# Editing a nanobody against the ribonuclease P protein of Cardinium

The starting design was a 124-residue nanobody, modelled against the protein component of Cardinium ribonuclease P with all three CDR loops touching the target.

Target sequence: MGKNNLPKCHRLTNRKHIKMLFQEGRRLRLHLCSVFYLQKKQEQFRCNQVLFAVSKRHLRSAVQRNKVKRLLREAYRINKYLLDDVLAPTGFAFLIGYVYTGKEEEIHYPILNKAVIRSLQHLSALLSQALY

Starting nanobody: QVQLVESGGGLVQAGGSLRLSCAASRRGPVLYTMAWFRQAPGKEREFVAKIFDVLDITTYGDSVKGRFTISRDNAEYLVYLQMDSLKPEDTAVYYCAASSNLLAGDSESSYDYWGQGTQVTVSS

The predicted pose of the binder on its target:
């Protein structure tokens, strides 16, 4: 698989783990999205796991909800190396959730891509602080 | 302004079922978490159940787990509490609560908006 693929092990689909992320996780508020994250040891989570979501009450159009999730997924897929390359020596992995919080007319890939990059840099920096 | 209106309370025999509804106003901030609490006479308000709007993640208090189900209408700020296998100790005033925070917890202080309550009485 190529470096920028998003293989199935990177998909956060286990309901217990999703619940853990939102109950125990921390939140980073960014422009147009909130990023939930929870640091776990690699003994139990061999790779970072990510989900992408938006409230139906916030965006009522299913087409637009699927569009924003697809754009966030693409942004994560091409930028995930910013976190994956740092994680290898640390023994940690993240559960990550991207929740779109913008309006329908604000869906814009360059802004979402920038938000994803900032989130990955933030998580990478947390690992550097944890090693001290 | 956010307004929460409960309905569906009443008298039911032990072992019976009842469904509560909570309607939230459609205007105002996005209500990411909606919950049910209850208060029996002489007791503190107790967490019953919550539902997180994103992905419909649900959490239940230990005393109701397996008997109660929280759910919502996909198109609405409308939340239900299906109460099955009711016991006399479930007798209480049931309150709908809501929070605009994405990570509202199980405590009363996590919730910004409250309904007036609806009485549920379970006879033996």
């Amino acid at each position: 698989m190529g470096k920028n693929n998003l293989p199935k092990c990177h998909r956060l689909t286990n309901r217990k783990h999703i619940k853990m992320l939102f109950q125990e996780g921390r939140r980073l508020r960014l422009h147009l999205c909130s990023v939930f994250y929870l640091q776990k040891k690699q003994e139990q989570f061999r790779c970072n796991q990510v989900l992408f979501a938006v409230s139906k009450r916030h965006l009522r159009s299913a087409v637009q909800r699927n569009k924003v999730k697809r754009l966030l997924r693409e942004a994560y897929r091409i930028n995930k190396y910013l976190l994956d390359d740092v994680l290898a020596p640390t023994g940690f992995a993240f559960l990550i959730g991207y929740v779109y919080t913008g309006k329908e007319e604000e869906i814009h890939y360059p802004i979402l891509n920038k938000a994803v990059i900032r989130s990955l840099q933030h998580l990478s920096a947390l690992l550097s602080q944890a090693l001290y | 302004q956010v307004q929460l209106v409960e309905s569906g309370g009443g008298l039911v025999q032990a072992g019976g079922s009842l469904r509560l509804s909570c309607a939230a106003s459609r205007r105002g901030p996005v209500l990411y978490t909606m919950a049910w609490f209850r208060q029996a006479p002489g007791k503190e308000r107790e967490f019953v159940a919550k539902i997180f709007d994103v992905l419909d993640i649900t959490t239940y208090g230990d005393s109701v787990k397996g008997r109660f189900t929280i759910s919502r209408d996909n198109a609405e700020y409308l939340v239900y509490l299906q109460m099955d296998s009711l016991k006399p100790e479930d007798t209480a005033v049931y309150y709908c609560a809501a929070s605009s925070n994405l990570l509202a917890g199980d405590s009363e202080s996590s919730y910004d908006y409250w309904g007036q309550g609806t009485q549920v009485t379970v006879s033996s």

Residues are numbered sequentially along each chain, not by an antibody convention. CDR2 lay against the target helix bearing Lys19, Phe22 and Gln23, and reached strand residues Leu51 and Val99. CDR3 rested on the target's Phe22, Arg27 and Phe36, while CDR1, part of CDR2 and the framework met its basic loop around Arg57 and His58.

All structures and binding outcomes here were computed, and none was measured. Each step edited the best design so far, called the parent, and was compared with it.

## 1. Leu103Gln

With Leu103Gln in CDR3, predicted binding was stronger. Leucine had packed against the target's Phe22 and Phe36. Glutamine kept the Phe36 contact and hydrogen-bonded to the backbone of target Gly25, suggesting that this spot rewards a polar tip able to reach the main chain. Binder Tyr32 also gained a hydrogen bond to target His58. This design became the parent.

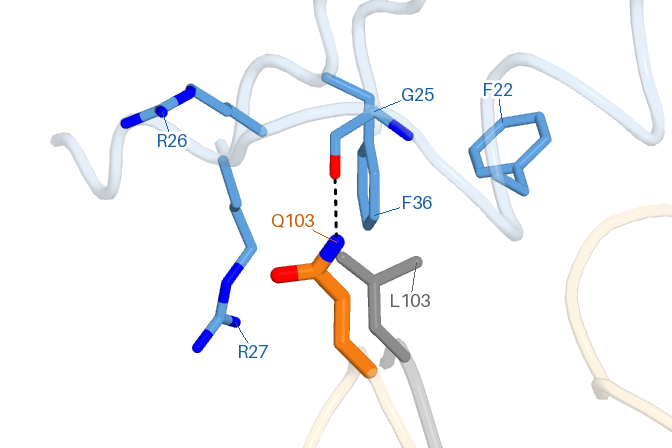
Leu103Gln beside target Phe22, Gly25 and Phe36, with the old side chain gray, the new one orange and target residues blue. These views use one predicted model apiece and draw its polar contacts as dashes; the text follows the consensus of the predictions, so the two can differ.

## 2. Asp53Leu

Asp53Leu in CDR2 left computed binding about the same. Aspartate had hydrogen-bonded to target Ser55 and touched Arg57, whereas leucine found no stable partner, and binder Leu31 lost its backbone bond to that arginine. New packing by binder Val54 and Leu55 may have compensated. The parent was retained.

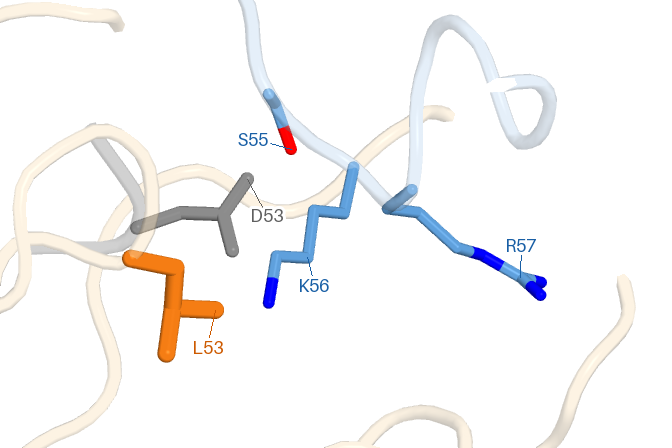
Asp53Leu near target Ser55, Lys56 and Arg57.

## 3. Phe52Leu + Ile57Leu + Asn101Asp

The combination Phe52Leu + Ile57Leu + Asn101Asp ranked level with the parent and was not kept. In CDR2, both leucines preserved contact with target Phe22, and Leu57 added Ile18 while still touching Lys19. In CDR3, Asp101 formed a salt bridge with target Arg27 where asparagine had had no lasting contact. The bond from binder Tyr32 to target His58 disappeared, so gains and losses may have cancelled.

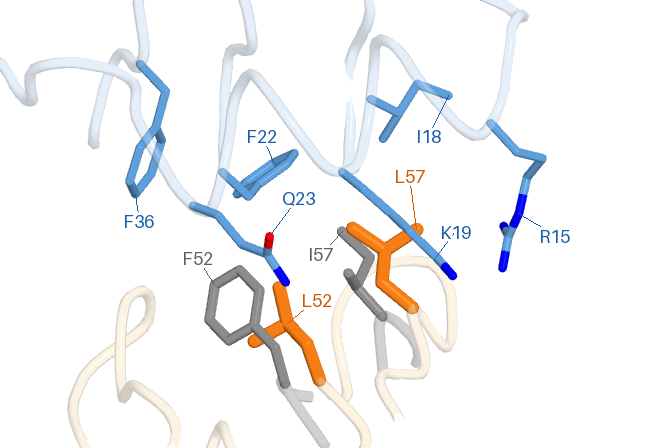
Ile57Leu and Phe52Leu with target Ile18, Lys19 and Phe22.

## 4. Leu31Trp + Phe52Tyr + Thr58Gln

Predicted binding was weaker with Leu31Trp + Phe52Tyr + Thr58Gln, and the edits were dropped. Trp31 in CDR1 only grazed target Arg57, losing leucine's backbone hydrogen bond. Tyr52 lay against target Gln23 instead of Phe22, and binder Thr59 lost its bond to Gln23. Gln58 kept threonine's backbone bond to target Lys19. Disturbance along the helix was a plausible cause, though no single edit could be blamed.

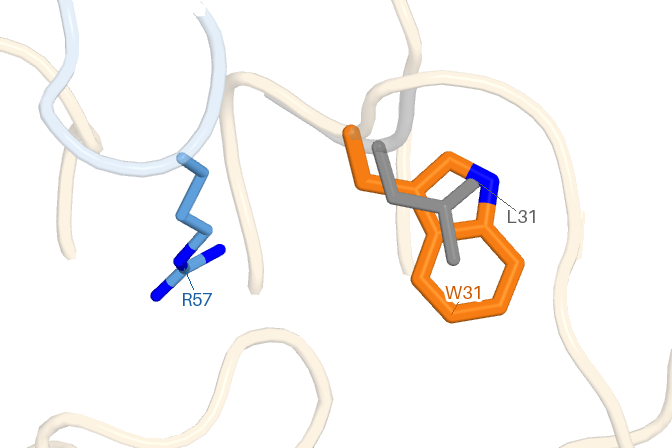
Leu31Trp beside target Arg57.

## 5. Val30Gln

Val30Gln in CDR1 made no appreciable difference to the modelled interaction. Glutamine packed on target Arg57 and His58 as valine had, and added a hydrogen bond to Ser55. Framework Ala75 gained a backbone bond to target Arg60, but binder Tyr32 lost its bond to His58. The loop seemed to trade one polar partner for another, and the parent stayed.

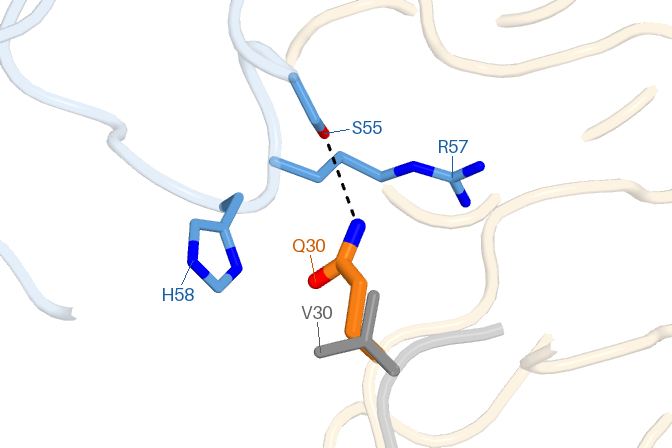
Val30Gln with target Ser55, Arg57 and His58.

## 6. Val54Ile

After Val54Ile in CDR2, computed binding held steady. Isoleucine retained valine's contacts with target Phe22 and Val99 and extended to the target's own Val54 and Ser55. There was apparently room for the extra methylene but little reward for it, and the edit was not carried forward.

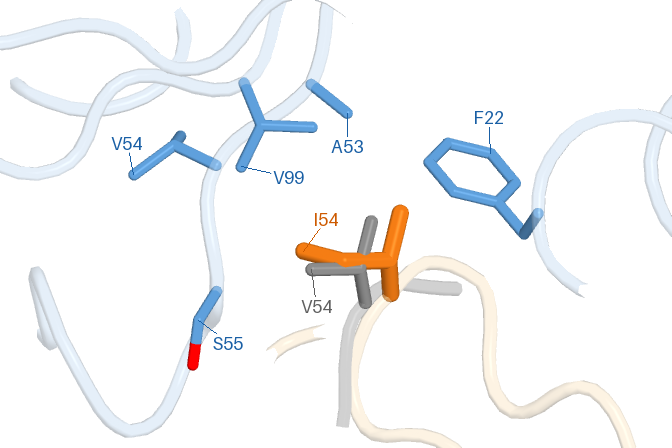
Binder Val54Ile among target Phe22, Val54, Ser55 and Val99.

## 7. Leu31Met

Leu31Met ranked about the same, leaving the parent in place. Methionine made no persistent contact, so the backbone bond from this CDR1 position to target Arg57 was lost. Framework Tyr77 gained a hydrogen bond to target Arg60, perhaps offsetting it.

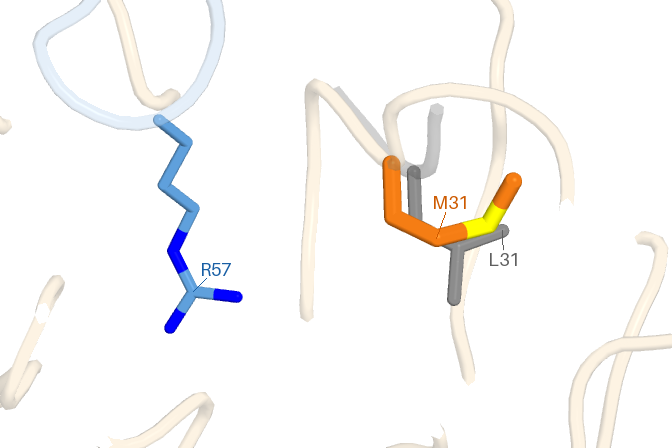
Leu31Met next to target Arg57.

## 8. Asn101Ile

The modelled interface deteriorated with Asn101Ile, which was discarded. Neither residue at this CDR3 position held the target consistently. Binder Leu31 lost its backbone bond to target Arg57, but that loss had been tolerated in earlier steps, so the contacts did not explain the result. A branched hydrophobic residue may have suited the loop's shape less well.

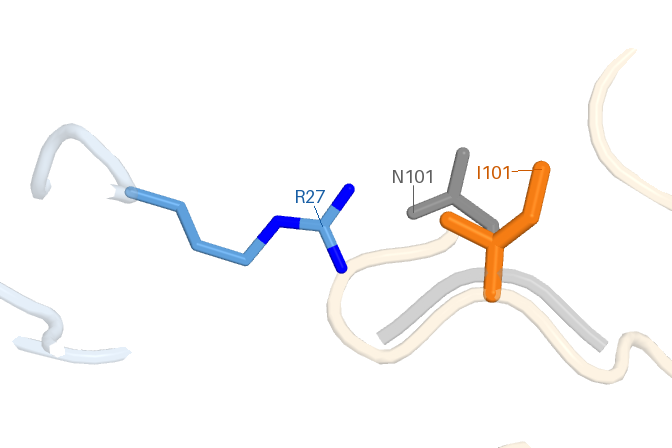
Asn101Ile near target Arg27.

## 9. Leu102Met

Leu102Met raised computed binding and became part of the parent, alongside Gln103. Both side chains at this CDR3 position packed against the target's strand residues Arg27 and Phe36. With the partners unchanged, the reason could only be inferred: flexible, unbranched methionine may have fitted more closely against the arginine and the aromatic ring.

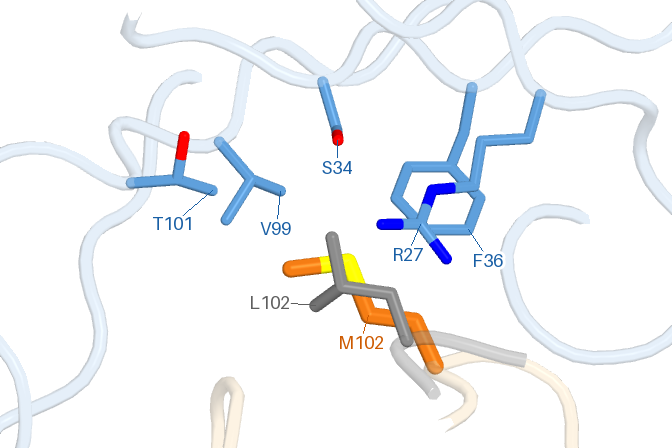
Leu102Met with target Arg27, Phe36 and Val99.

## 10. Leu31Glu + Val54Pro + Ile57Leu

With Leu31Glu + Val54Pro + Ile57Leu, the modelled interaction got weaker. Glu31 touched target His58 in place of the backbone bond to Arg57, and binder Val30 and Asp53 also let go of that arginine, breaking a salt bridge. Pro54 kept target Val99 and reached Val54 and Ser55 but left Phe22, while Leu57 again added Ile18. Proline may have reshaped CDR2, although its effect was not isolated. The parent stood.

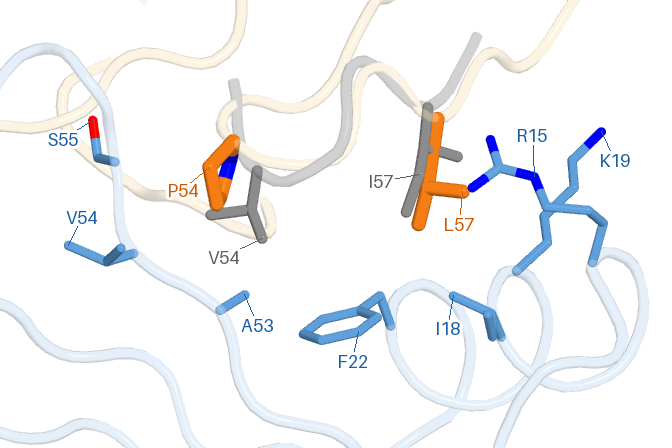
Binder Ile57Leu and Val54Pro with target Ile18, Lys19, Phe22 and Ser55.

## 11. Gln103Leu

Gln103Leu, restoring the original residue, ranked worse and was set aside. In this parent, glutamine hydrogen-bonded to the backbone of target Phe22 and Gly25; leucine kept only the packing on Phe36. Binder Val30 and Leu31 also lost contact with target Arg57. Together with step 1, this supported the inference that the amide helped anchor CDR3.

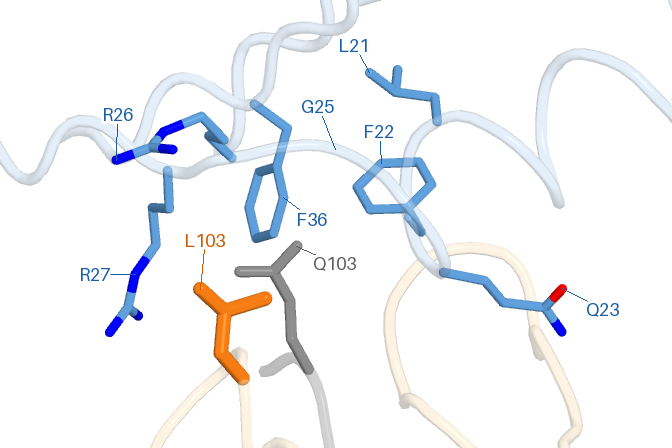
Gln103Leu beside target Phe22, Gly25 and Phe36.

## 12. Asp53Glu

Predicted binding was essentially unchanged by Asp53Glu, so aspartate remained. The longer acid still hydrogen-bonded to target Ser55 and now packed against it, but gave up the packing and salt bridge with Arg57. As with leucine in step 2, the ranking seemed to depend little on an ion pair here.

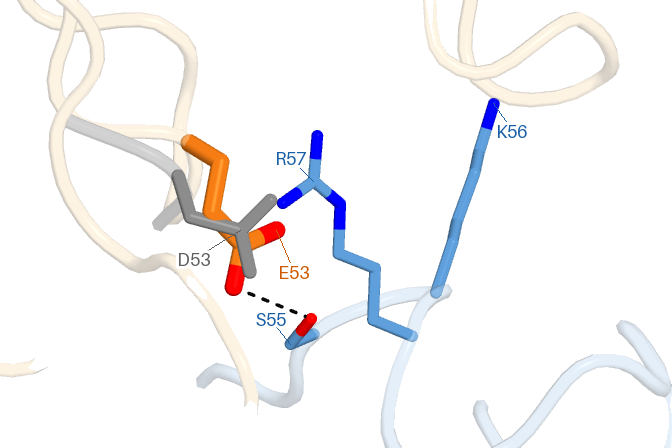
Asp53Glu near target Ser55 and Arg57.

## 13. Tyr32Met + Leu55Phe + Thr59Ile

Computed binding fell sharply with Tyr32Met + Leu55Phe + Thr59Ile, and none was adopted. In CDR2, Phe55 extended leucine's contact with target Leu51 to Ile18, Phe22, Ala53 and Val99, and made a backbone bond to Arg15. However, Met32 lost tyrosine's hold on target His58 and merely brushed Ser55, Ile59 could not hydrogen-bond to target Gln23, and binder Met102 left Arg27. These losses may have outweighed the wider hydrophobic contact.

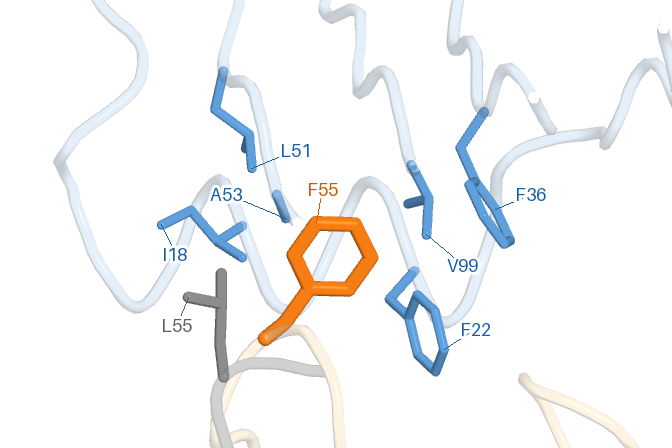
Leu55Phe among target Ile18, Phe22, Leu51, Ala53 and Val99.

## 14. Ile57Arg

Ile57Arg ranked far worse and was rejected. This CDR2 isoleucine had packed against target Lys19 and Phe22, and with arginine the complex could no longer be modelled reliably. The likely cause was a positive charge beside Lys19, compounded by the loss of a compact hydrophobic side chain.

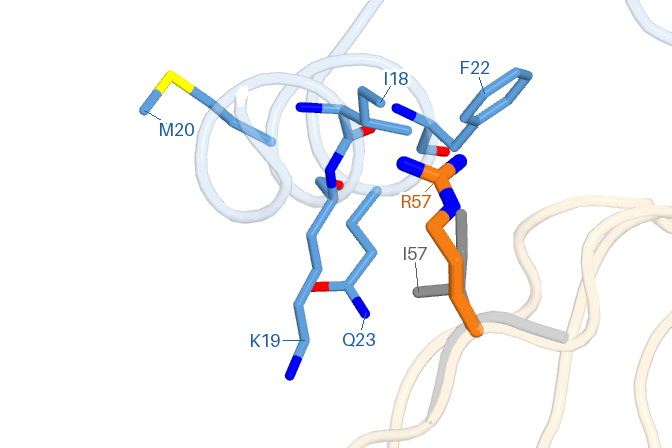
Binder Ile57Arg laid onto the parent's pose, near target Ile18, Lys19 and Phe22.

## 15. Tyr32Pro + Lys50Leu + Asp53Glu

Tyr32Pro + Lys50Leu + Asp53Glu weakened predicted binding, and the parent was kept. Pro32 lost tyrosine's hydrogen bond and packing with target His58, and neighbouring Leu31 lost its backbone bond to target Arg57. Leu50 in CDR2 gave up only a marginal contact with target Gln23. Glu53 retained the Ser55 bond and Arg57 salt bridge and had been neutral alone, so suspicion fell on the other two edits.

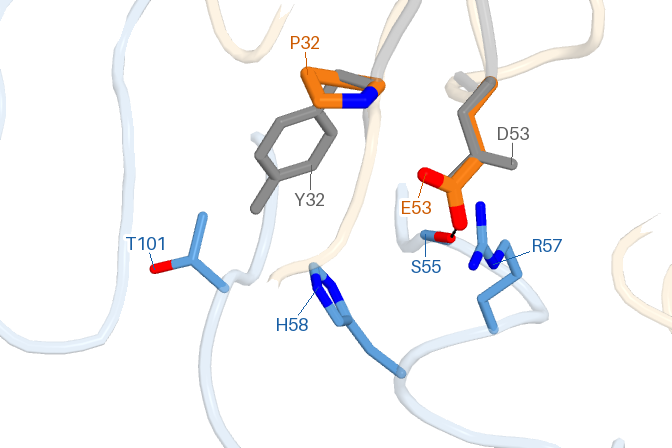
Asp53Glu and Tyr32Pro with target Ser55, Arg57 and His58.

## 16. Asp53Arg + Leu55Arg + Ile57Phe

The modelled interaction became much weaker with Asp53Arg + Leu55Arg + Ile57Phe, which went no further. No trustworthy pose emerged. One arginine replaced the acid facing target Arg57, the other replaced the leucine against target Leu51, and phenylalanine added bulk by target Lys19 and Phe22. Charge repulsion and a poor fit to the hydrophobic surface were plausible, but the effects could not be separated.

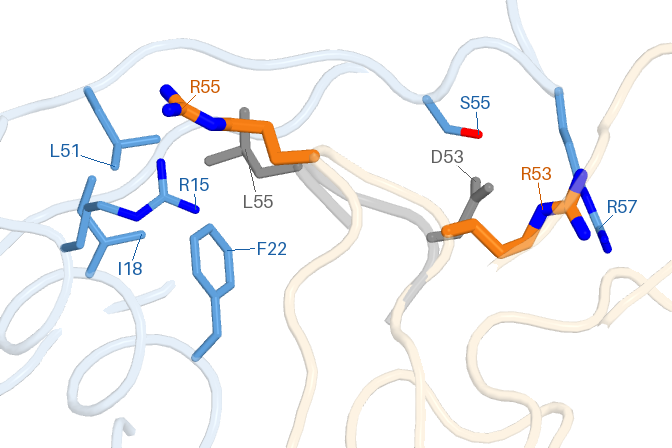
Asp53Arg and Leu55Arg laid onto the parent's pose, near target Phe22, Leu51, Ser55 and Arg57.

## 17. Val30Thr + Val54Leu + Leu55Phe

With Val30Thr + Val54Leu + Leu55Phe, the modelled interface improved, and all three edits were kept. Thr30 exchanged valine's packing on target Arg57 for packing and a hydrogen bond with His58, which binder Tyr32 left for Ser55. Leu54 added target Ala53 and Ser55 to Phe22 and Val99. Phe55 spread from target Leu51 to Ile18, Phe22 and Ala53, with a backbone bond to Arg15.

Fuller hydrophobic packing probably helped, though credit belonged to the set. Phe55 had also appeared in step 13, so its value could not be read from either combination alone.

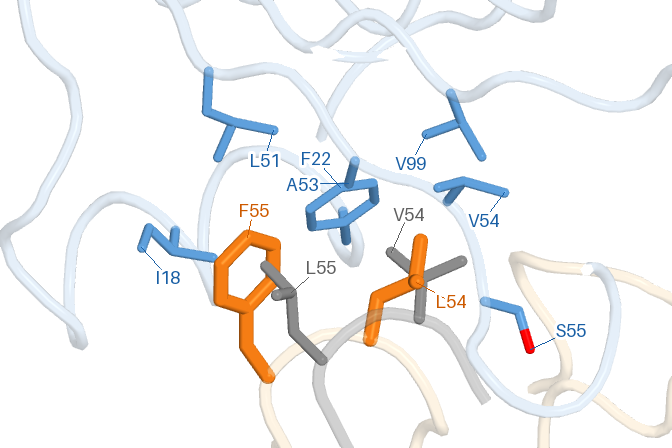
Binder Leu55Phe and Val54Leu against target Ile18, Phe22, Leu51, Ala53 and Val99.

## The final design and the target's preferences

The best design overall came from step 17 and carried Val30Thr + Val54Leu + Leu55Phe + Leu102Met + Leu103Gln. It ranked far better than the start, with a confidently predicted interface.

Final nanobody: QVQLVESGGGLVQAGGSLRLSCAASRRGPTLYTMAWFRQAPGKEREFVAKIFDLFDITTYGDSVKGRFTISRDNAEYLVYLQMDSLKPEDTAVYYCAASSNMQAGDSESSYDYWGQGTQVTVSS

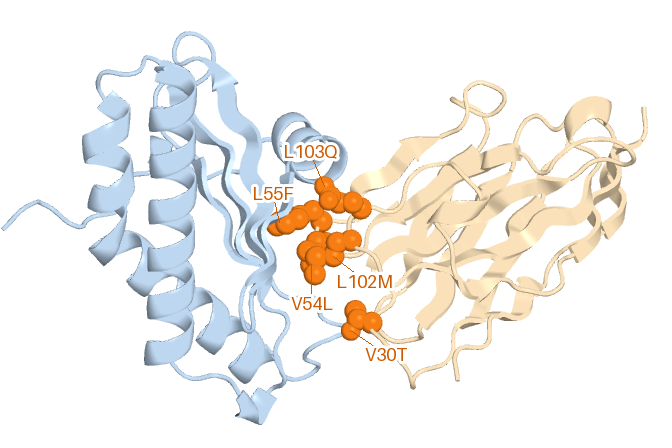
The final complex, with the target pale blue, the binder pale orange and the side chains that differ from the start as orange spheres.

The predictions favor a hydrophobic CDR2 over the target's Ile18, Phe22, Leu51, Ala53 and Val99, supplied here by binder Phe52, Leu54, Phe55 and Ile57. Beside this patch, binder Thr58 bonded through the backbone to target Lys19, and Thr59 offered a hydroxyl to Gln23. In CDR3, where single edits gave the clearest evidence, they favor flexible methionine at 102 against target Arg27 and Phe36, and glutamine at 103 reaching the backbone of target Phe22 and Gly25.

The target's basic loop appeared more forgiving. Binder Thr30, Tyr32 and Asp53 suited its Ser55 and His58, but extra hydrogen bonds or salt bridges did not reliably raise predicted binding. The predictions disfavor arginine in CDR2, most clearly at 57, and isoleucine at 101 or leucine at 103. Less certainly, since these edits came only in combinations, they argue against proline at binder position 54 and against giving up Tyr32 or Thr59.